# Designing a minibinder against an AAA family ATPase

The target was an AAA family ATPase from Streptomycetaceae.

Target sequence: MSDWRESMTPEDRAMIAARAPIAPGTLTVLIGPAGSGKSTFTHAVPSGEVISLDALRALVTGGDAGDQASTAEAVQLQNLLLDARLRRGRTVYCDSTNVEQAVRARLVERARLNGRPRLAIVFTTPLDLCLRRNSQRPANRRVPENVLRWQHQLAVESLPGLADEGFDEVRLYPAVSRSGR

Starting binder: MKKKYSVEELAKKFNLSEKERKGVEAVLEYAKEKGFDVDVSAEDFVKFVRKALRRGEKPGGYYKNFDEESAKAFGSMVMVHIQTKVEVDELRR

Co-folded model of the target and the binder:
Amino acid sequence: MSDWRESMTPEDRAMIAARAPIAPGTLTVLIGPAGSGKSTFTHAVPSGEVISLDALRALVTGGDAGDQASTAEAVQLQNLLLDARLRRGRTVYCDSTNVEQAVRARLVERARLNGRPRLAIVFTTPLDLCLRRNSQRPANRRVPENVLRWQHQLAVESLPGLADEGFDEVRLYPAVSRSGR
Amino acid sequence: MKKKYSVEELAKKFNLSEKERKGVEAVLEYAKEKGFDVDVSAEDFVKFVRKALRRGEKPGGYYKNFDEESAKAFGSMVMVHIQTKVEVDELRR
Repeated sequence: MSDWRESMTPEDRAMIAARAPIAPGTLTVLIGPAGSGKSTFTHAVPSGEVISLDALRALVTGGDAGDQASTAEAVQLQNLLLDARLRRGRTVYCDSTNVEQAVRARLVERARLNGRPRLAIVFTTPLDLCLRRNSQRPANRRVPENVLRWQHQLAVESLPGLADEGFDEVRLYPAVSRSGR
Repeated sequence: MKKKYSVEELAKKFNLSEKERKGVEAVLEYAKEKGFDVDVSAEDFVKFVRKALRRGEKPGGYYKNFDEESAKAFGSMVMVHIQTKVEVDELRR
């Protein structure tokens, strides 16, 4: 399976290193498998700008962010929040794996209809690191390995076509690896 | 407005396997429980069920043995795809 580093040019790496500001009112769609570092990214932005599917599942269930039976209900809440914030011109980060094109299309269309810019941020964390981080999670939050590999593959396969999906910009968030991780 | 789908009618029309029949049942039961509409064509409905089953075929998949909890998770995921198709089609009109 391809590693993001093997597919990146020196120009790609320079773009990733320059974390340009995001225009107010932009819908930013985070794209990446479990363990790819999306939560690290969202900790650096105002929490009121993040719409997290895990958090919405916890709201629906009274505390169980991992309850997959609540996902359809959580998505309904996501749609309501998204529309309300986009109509108001608020900056939004959609924090989910977002690896399926149909899921991204829903988000893009809502931003387009509200006249808001759309940004994709693809998390390029190597598969091995994603798998290691996931294996260190509590069992009730651990994603099965085959599902994670599938998510990673979809993210990799999606990258060349993202610009044609209605995103105004596509950025890469570089994998960060430290000794002993 | 279409009536709710019959598992028996879908099974016959699309020659559903036993696993595919269970997948259709899981979605319909989930939709009924949560008050969601299965507002796509029968062809798209079956297509989404089949796609979701293929994802779960490998060891460690979410939907391997369709116990009650797995059936609800399966139903929820397929409903997200159904709702997404309806929403995107409507938004693009």

Every structure and outcome here was computed, and none was measured.

Round 1. The predicted verdict on F36L was greatly reduced binding. The binder's loop residue Phe36 had rested against the target's Ala72, Glu73 and Gln76. With leucine, the binder could not be placed reliably, suggesting that this helical patch needed the broad aromatic ring.

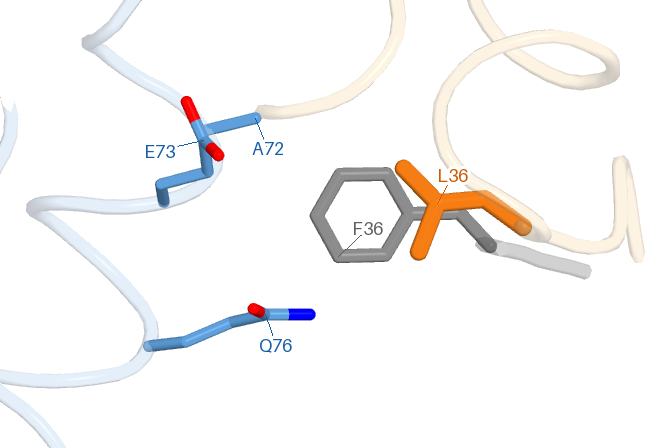
F36L beside target Ala72, Glu73 and Gln76, with the old side chain gray, the new one orange and target residues blue. Dashes in these pictures mark polar contacts in a single prediction; only those that persist from model to model count as bonds in the text.

Round 2. Grafting F36L+A73D onto the starting design greatly loosened its predicted grip. Binder Ala73, in helix 4, had touched target Gln68, but again no dependable pose emerged. Since F36L alone had done similar damage, the aspartate's effect could not be read.

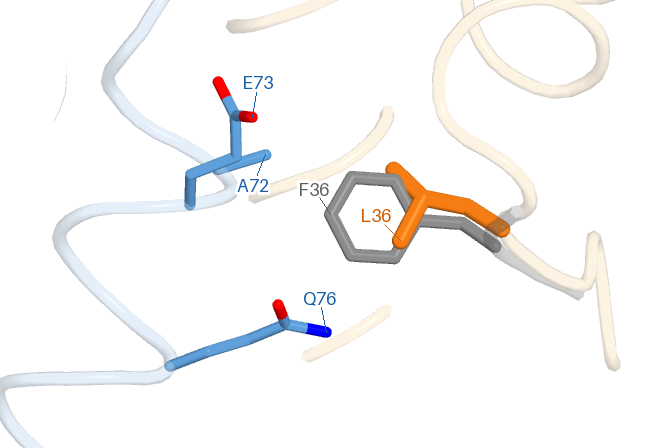
F36L with target Ala72, Glu73 and Gln76.

Round 3. With P59M, the binder was predicted to hold the target much more firmly. Its Pro59, in helix 3, had only grazed target Asn146, whereas methionine lay against Val147 and Trp150. The long, flexible side chain probably buried this hydrophobic patch, outweighing the lost contacts of binder Tyr62 with target Pro144 and binder Ala73 with target Gln68. This became the best design so far.

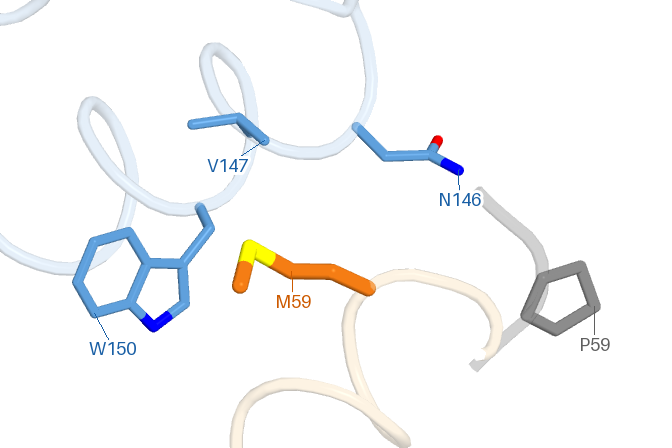
P59M near target Asn146, Val147 and Trp150, with the old binder laid onto the new pose.

Round 4. The verdict on Y30S was much weaker predicted binding. Binder Tyr30, in helix 2, had hydrogen-bonded to the backbone of target Ala69 and leaned on Ala72. The variant's pose was uncertain. Serine kept a hydroxyl but presumably lacked the reach and surface for either job.

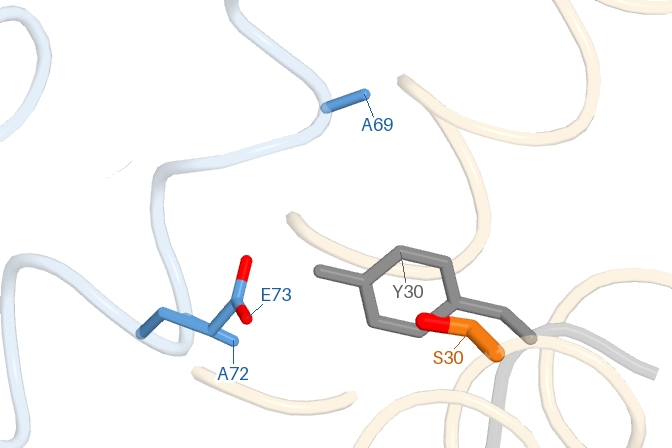
Y30S beside target Ala69, Ala72 and Glu73.

Round 5. Adding K3E+V24A tightened the predicted grip, and both substitutions were kept. Neither binder position, in the opening loop and helix 2 respectively, made lasting contact with the target before or after. Binder Thr84 gained packing against target Arg106, but the contacts offered no clear explanation or way to divide the credit.

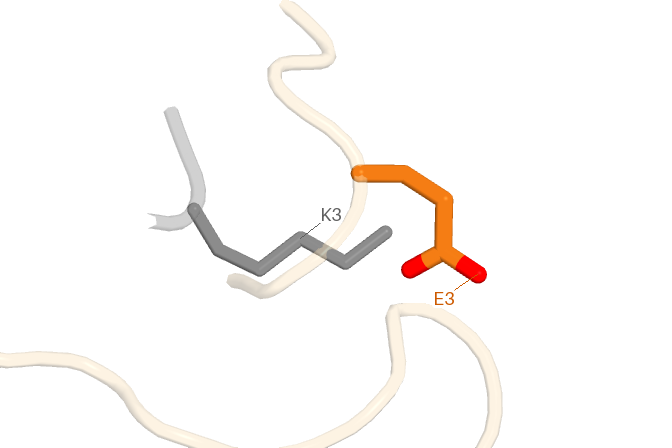
K3E, with the old binder laid onto the new pose and no target residue close enough to draw.

Round 6. With V7A, the binder was expected to hold the target about as firmly as before. Neither side chain at this helix 1 position engaged the target consistently, and valine was retained.

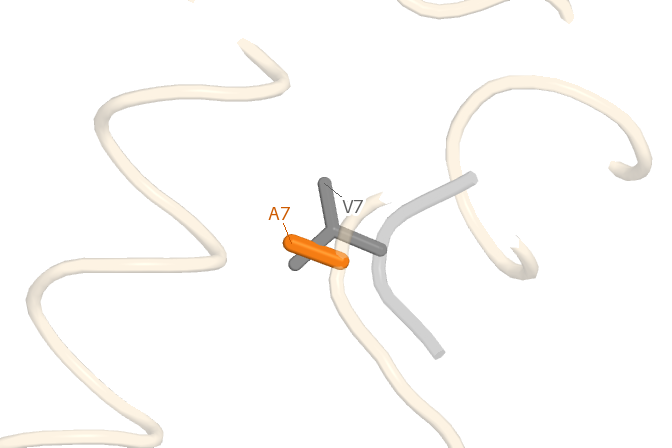
V7A, with no target residue near enough to show.

Round 7. The computed verdict on K34E+A73V+H81D was a large loss of binding. Binder Lys34, in helix 2, had formed a salt bridge with target Glu73, and binder His81, in helix 4, a hydrogen bond with target Glu100. Both replacements put negative charge beside a glutamate. Repulsion probably outweighed the new valine's packing against target Gln68 and Ala69, and a fresh salt bridge from binder Lys51 to target Glu100.

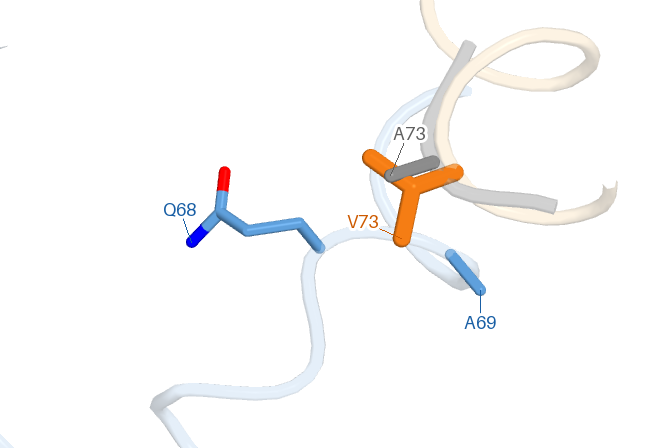
A73V beside target Gln68 and Ala69.

Round 8. Introducing S76F+M79G+L91F into helix 4 sharply loosened the predicted grip and left the pose unresolved. Binder Ser76 had hydrogen-bonded to the target backbone at Gln68, Ala69, Thr71 and Ala72. Binder Met79 had brushed target Ala72, and binder Leu91 had lain against target Glu109 and Arg110. Phenylalanine could not replace the serine's bonds and glycine may have destabilized the helix, though no substitution was isolated.

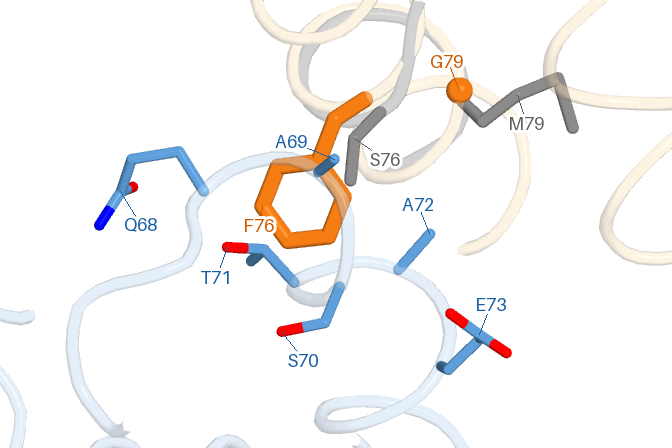
S76F and M79G near target Gln68 through Glu73, with the variant laid onto the earlier pose.

Round 9. With A24V+R55Y+M59L, the modelled binder held the target far less firmly. Its position 24 remained out of contact. In helix 3, tyrosine kept Arg55's contact with target Trp150 but lost the salt bridge to Glu100. Leucine kept Met59's contact with target Val147 but lost Trp150 and a backbone hydrogen bond to Asn146. Binder Tyr30 also slipped off target Ala72. Both charge and reach may have mattered.

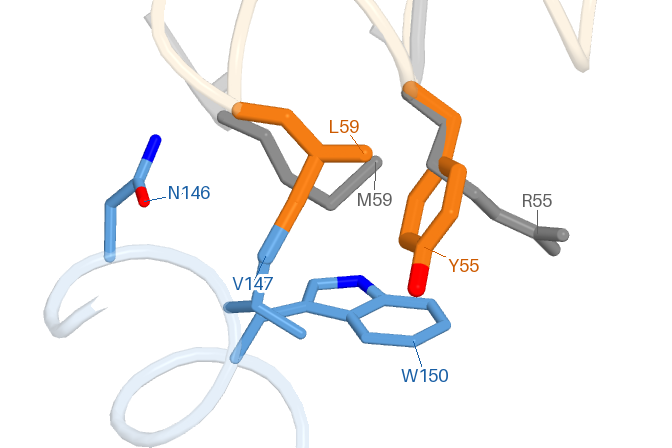
M59L and R55Y near target Asn146, Val147 and Trp150, with the old binder laid onto the new pose.

Round 10. The verdict on V88R+L91T was a steep fall in predicted binding. In helix 4, binder Val88 had nestled against target Ala105 and Arg106, while arginine found no stable partner. Threonine gave up Leu91's contacts with target Glu109 and Arg110 and only skimmed Leu113. Binder Ala73 regained target Gln68, but binder His81, Thr84 and Glu87 all lost contacts, suggesting that the nonpolar pair had helped seat the helix.

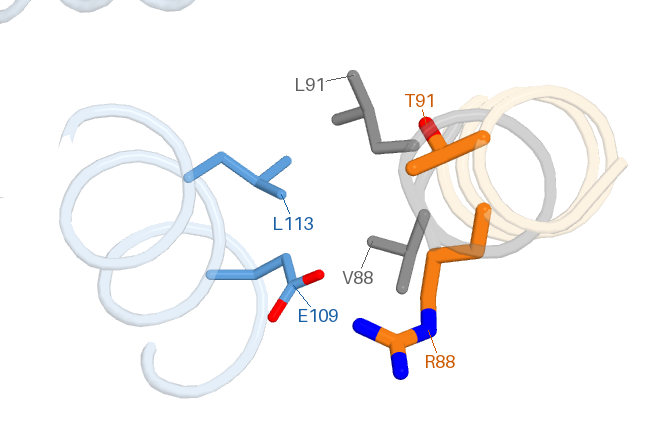
L91T and V88R near target Glu109 and Leu113, with the old binder laid onto the new pose.

Round 11. Grafting V38I+E69K+M77N onto the best design so far improved its predicted grip, and all three were carried forward. Binder position 38 lay in a loop, and 69 and 77 in helix 4. None touched the target steadily in either design, so the contacts left the gain unexplained.

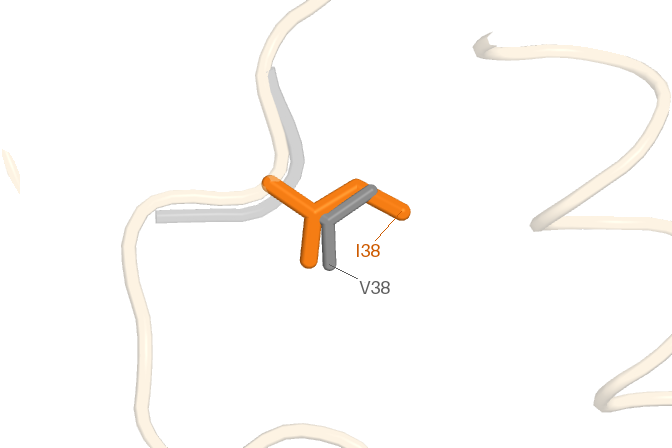
V38I, with no target residue within drawing distance.

Round 12. With K34R+L91Y, the binder was predicted to hold the target less firmly. Arginine preserved the salt bridge to target Glu73 and added a hydrogen bond to the Ala69 backbone, though Lys34's packing on Glu73 disappeared. Tyrosine, like Leu91, covered target Glu109, Arg110 and Leu113, and it also hydrogen-bonded to Arg110. The contacts did not readily explain the decline; extra hydrogen bonds were no guarantee of improvement.

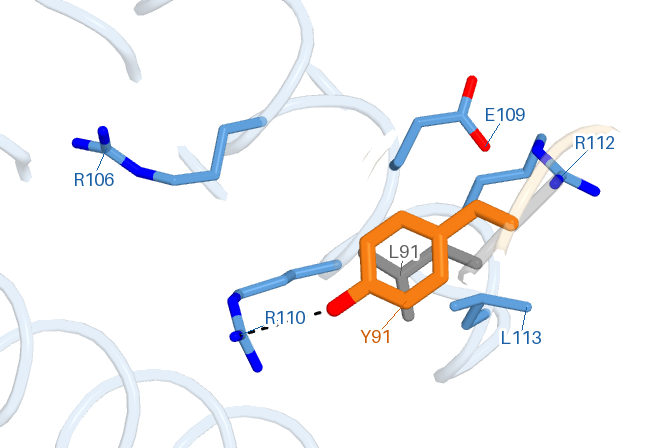
L91Y among target Arg106, Glu109, Arg110, Arg112 and Leu113.

Round 13. The predicted verdict on K34D+K58A+A73K was severely reduced binding. Aspartate replaced binder Lys34's salt bridge with a like charge beside target Glu73. Binder position 58, in helix 3, stayed at the fringe of target Trp150, while the new Lys73 rested on target Gln68. As in round 7, repulsion was a plausible but unisolated cause.

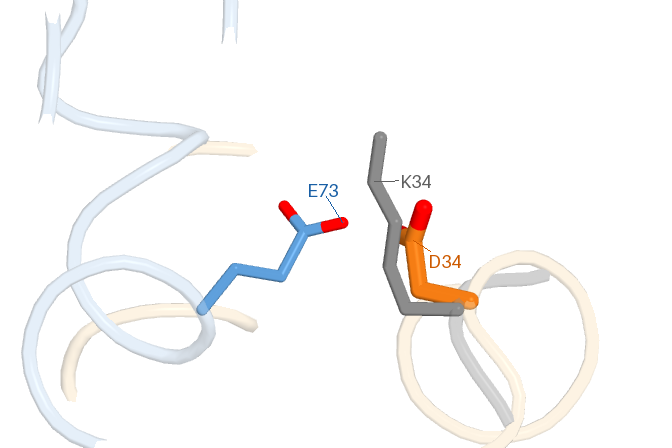
K34D beside target Glu73.

Round 14. Adding F36L+M59H greatly weakened the computed grip. Leucine made only glancing contact with target Ala72 and Gln76 and none with Glu73, supporting the reading of round 1. Histidine kept target Trp150 but lost Val147, although binder His81 gained packing against target Glu100. With F36L already harmful alone, the histidine's share was unclear.

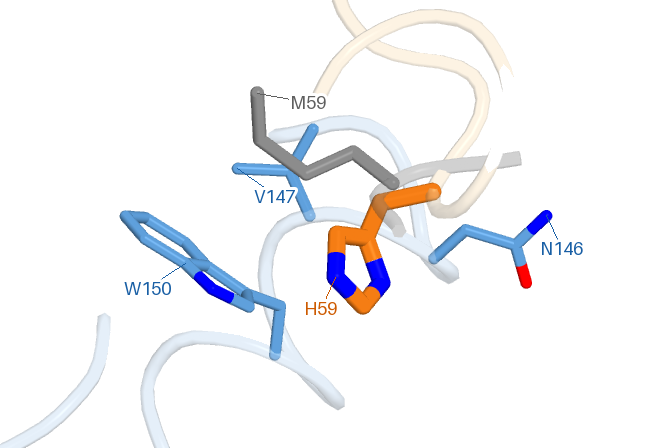
M59H near target Asn146, Val147 and Trp150.

Round 15. With F36H+G60T+T84F, the predicted hold was far weaker, and no trustworthy pose was found. Besides losing Phe36, the binder lost loop residue Gly60, which had grazed target Asn146, and Thr84 in helix 4, which had fitted against target Ala102 and Arg106 and hydrogen-bonded to the latter. Added polarity at 36 or bulk at 60 or 84 could each have contributed.

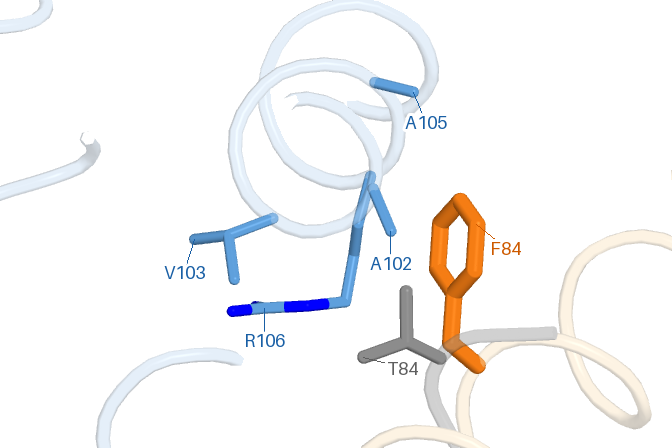
T84F near target Ala102, Val103, Ala105 and Arg106.

Round 16. The verdict on A73N+E87F was much poorer predicted binding. Asparagine touched target Gln68 and hydrogen-bonded to the Ala69 backbone, and binder Met59 regained its backbone bond to target Asn146. In helix 4, phenylalanine spread over target Glu109, Arg110 and Leu113, but gave up Glu87's hydrogen bond to Asn79 and salt bridge to Arg110. Binder Thr84 and Val88 also lost contacts, so the new packing apparently did not repay the disruption.

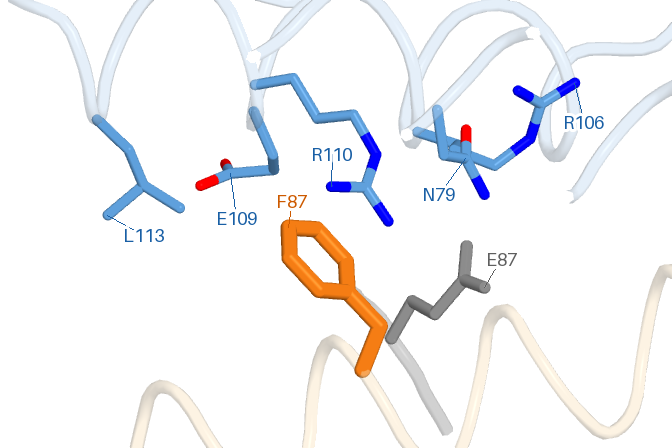
E87F among target Asn79, Arg106, Glu109, Arg110 and Leu113.

The best design overall came from round 11 and carried K3E+V24A+V38I+P59M+E69K+M77N. It had a confidently modelled interface and was predicted to bind far better than the start.

Final binder: MKEKYSVEELAKKFNLSEKERKGAEAVLEYAKEKGFDIDVSAEDFVKFVRKALRRGEKMGGYYKNFDEKSAKAFGSNVMVHIQTKVEVDELRR

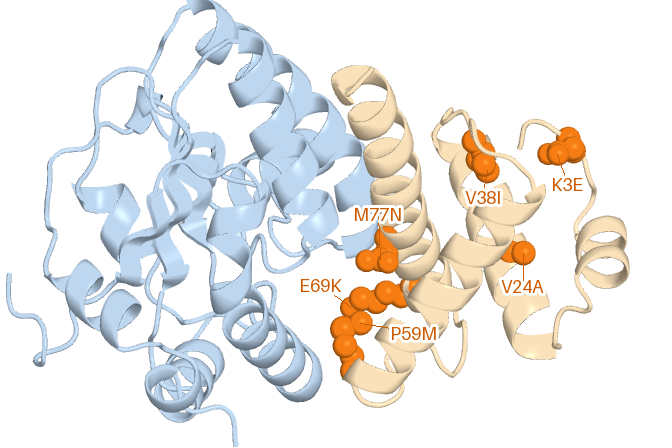
The whole final complex, with the target pale blue, the binder pale orange and side chains that differ from the start as orange spheres.

The predictions favored aromatic residues at binder positions 30 and 36, against the target surface around Ala72, and methionine at 59, across target Val147 and Trp150. Single substitutions supported these three choices.

Evidence elsewhere came from combined substitutions. On the binder, it favored Lys34 facing target Glu73, Arg55 and His81 facing Glu100, and Glu87 facing Asn79 and Arg110. It also favored small hydroxyl residues at 76 and 84, and nonpolar Val88 and Leu91 along the target helix from Ala105 to Leu113. Binder Val80, against target Thr71, Ala72 and Val75, and binder Arg92, paired with target Glu109, were never varied.

The models argued against shrinking the aromatic anchors, placing acids beside target Glu73 or Glu100, and trading the polar contacts of helix 4 for bulky rings.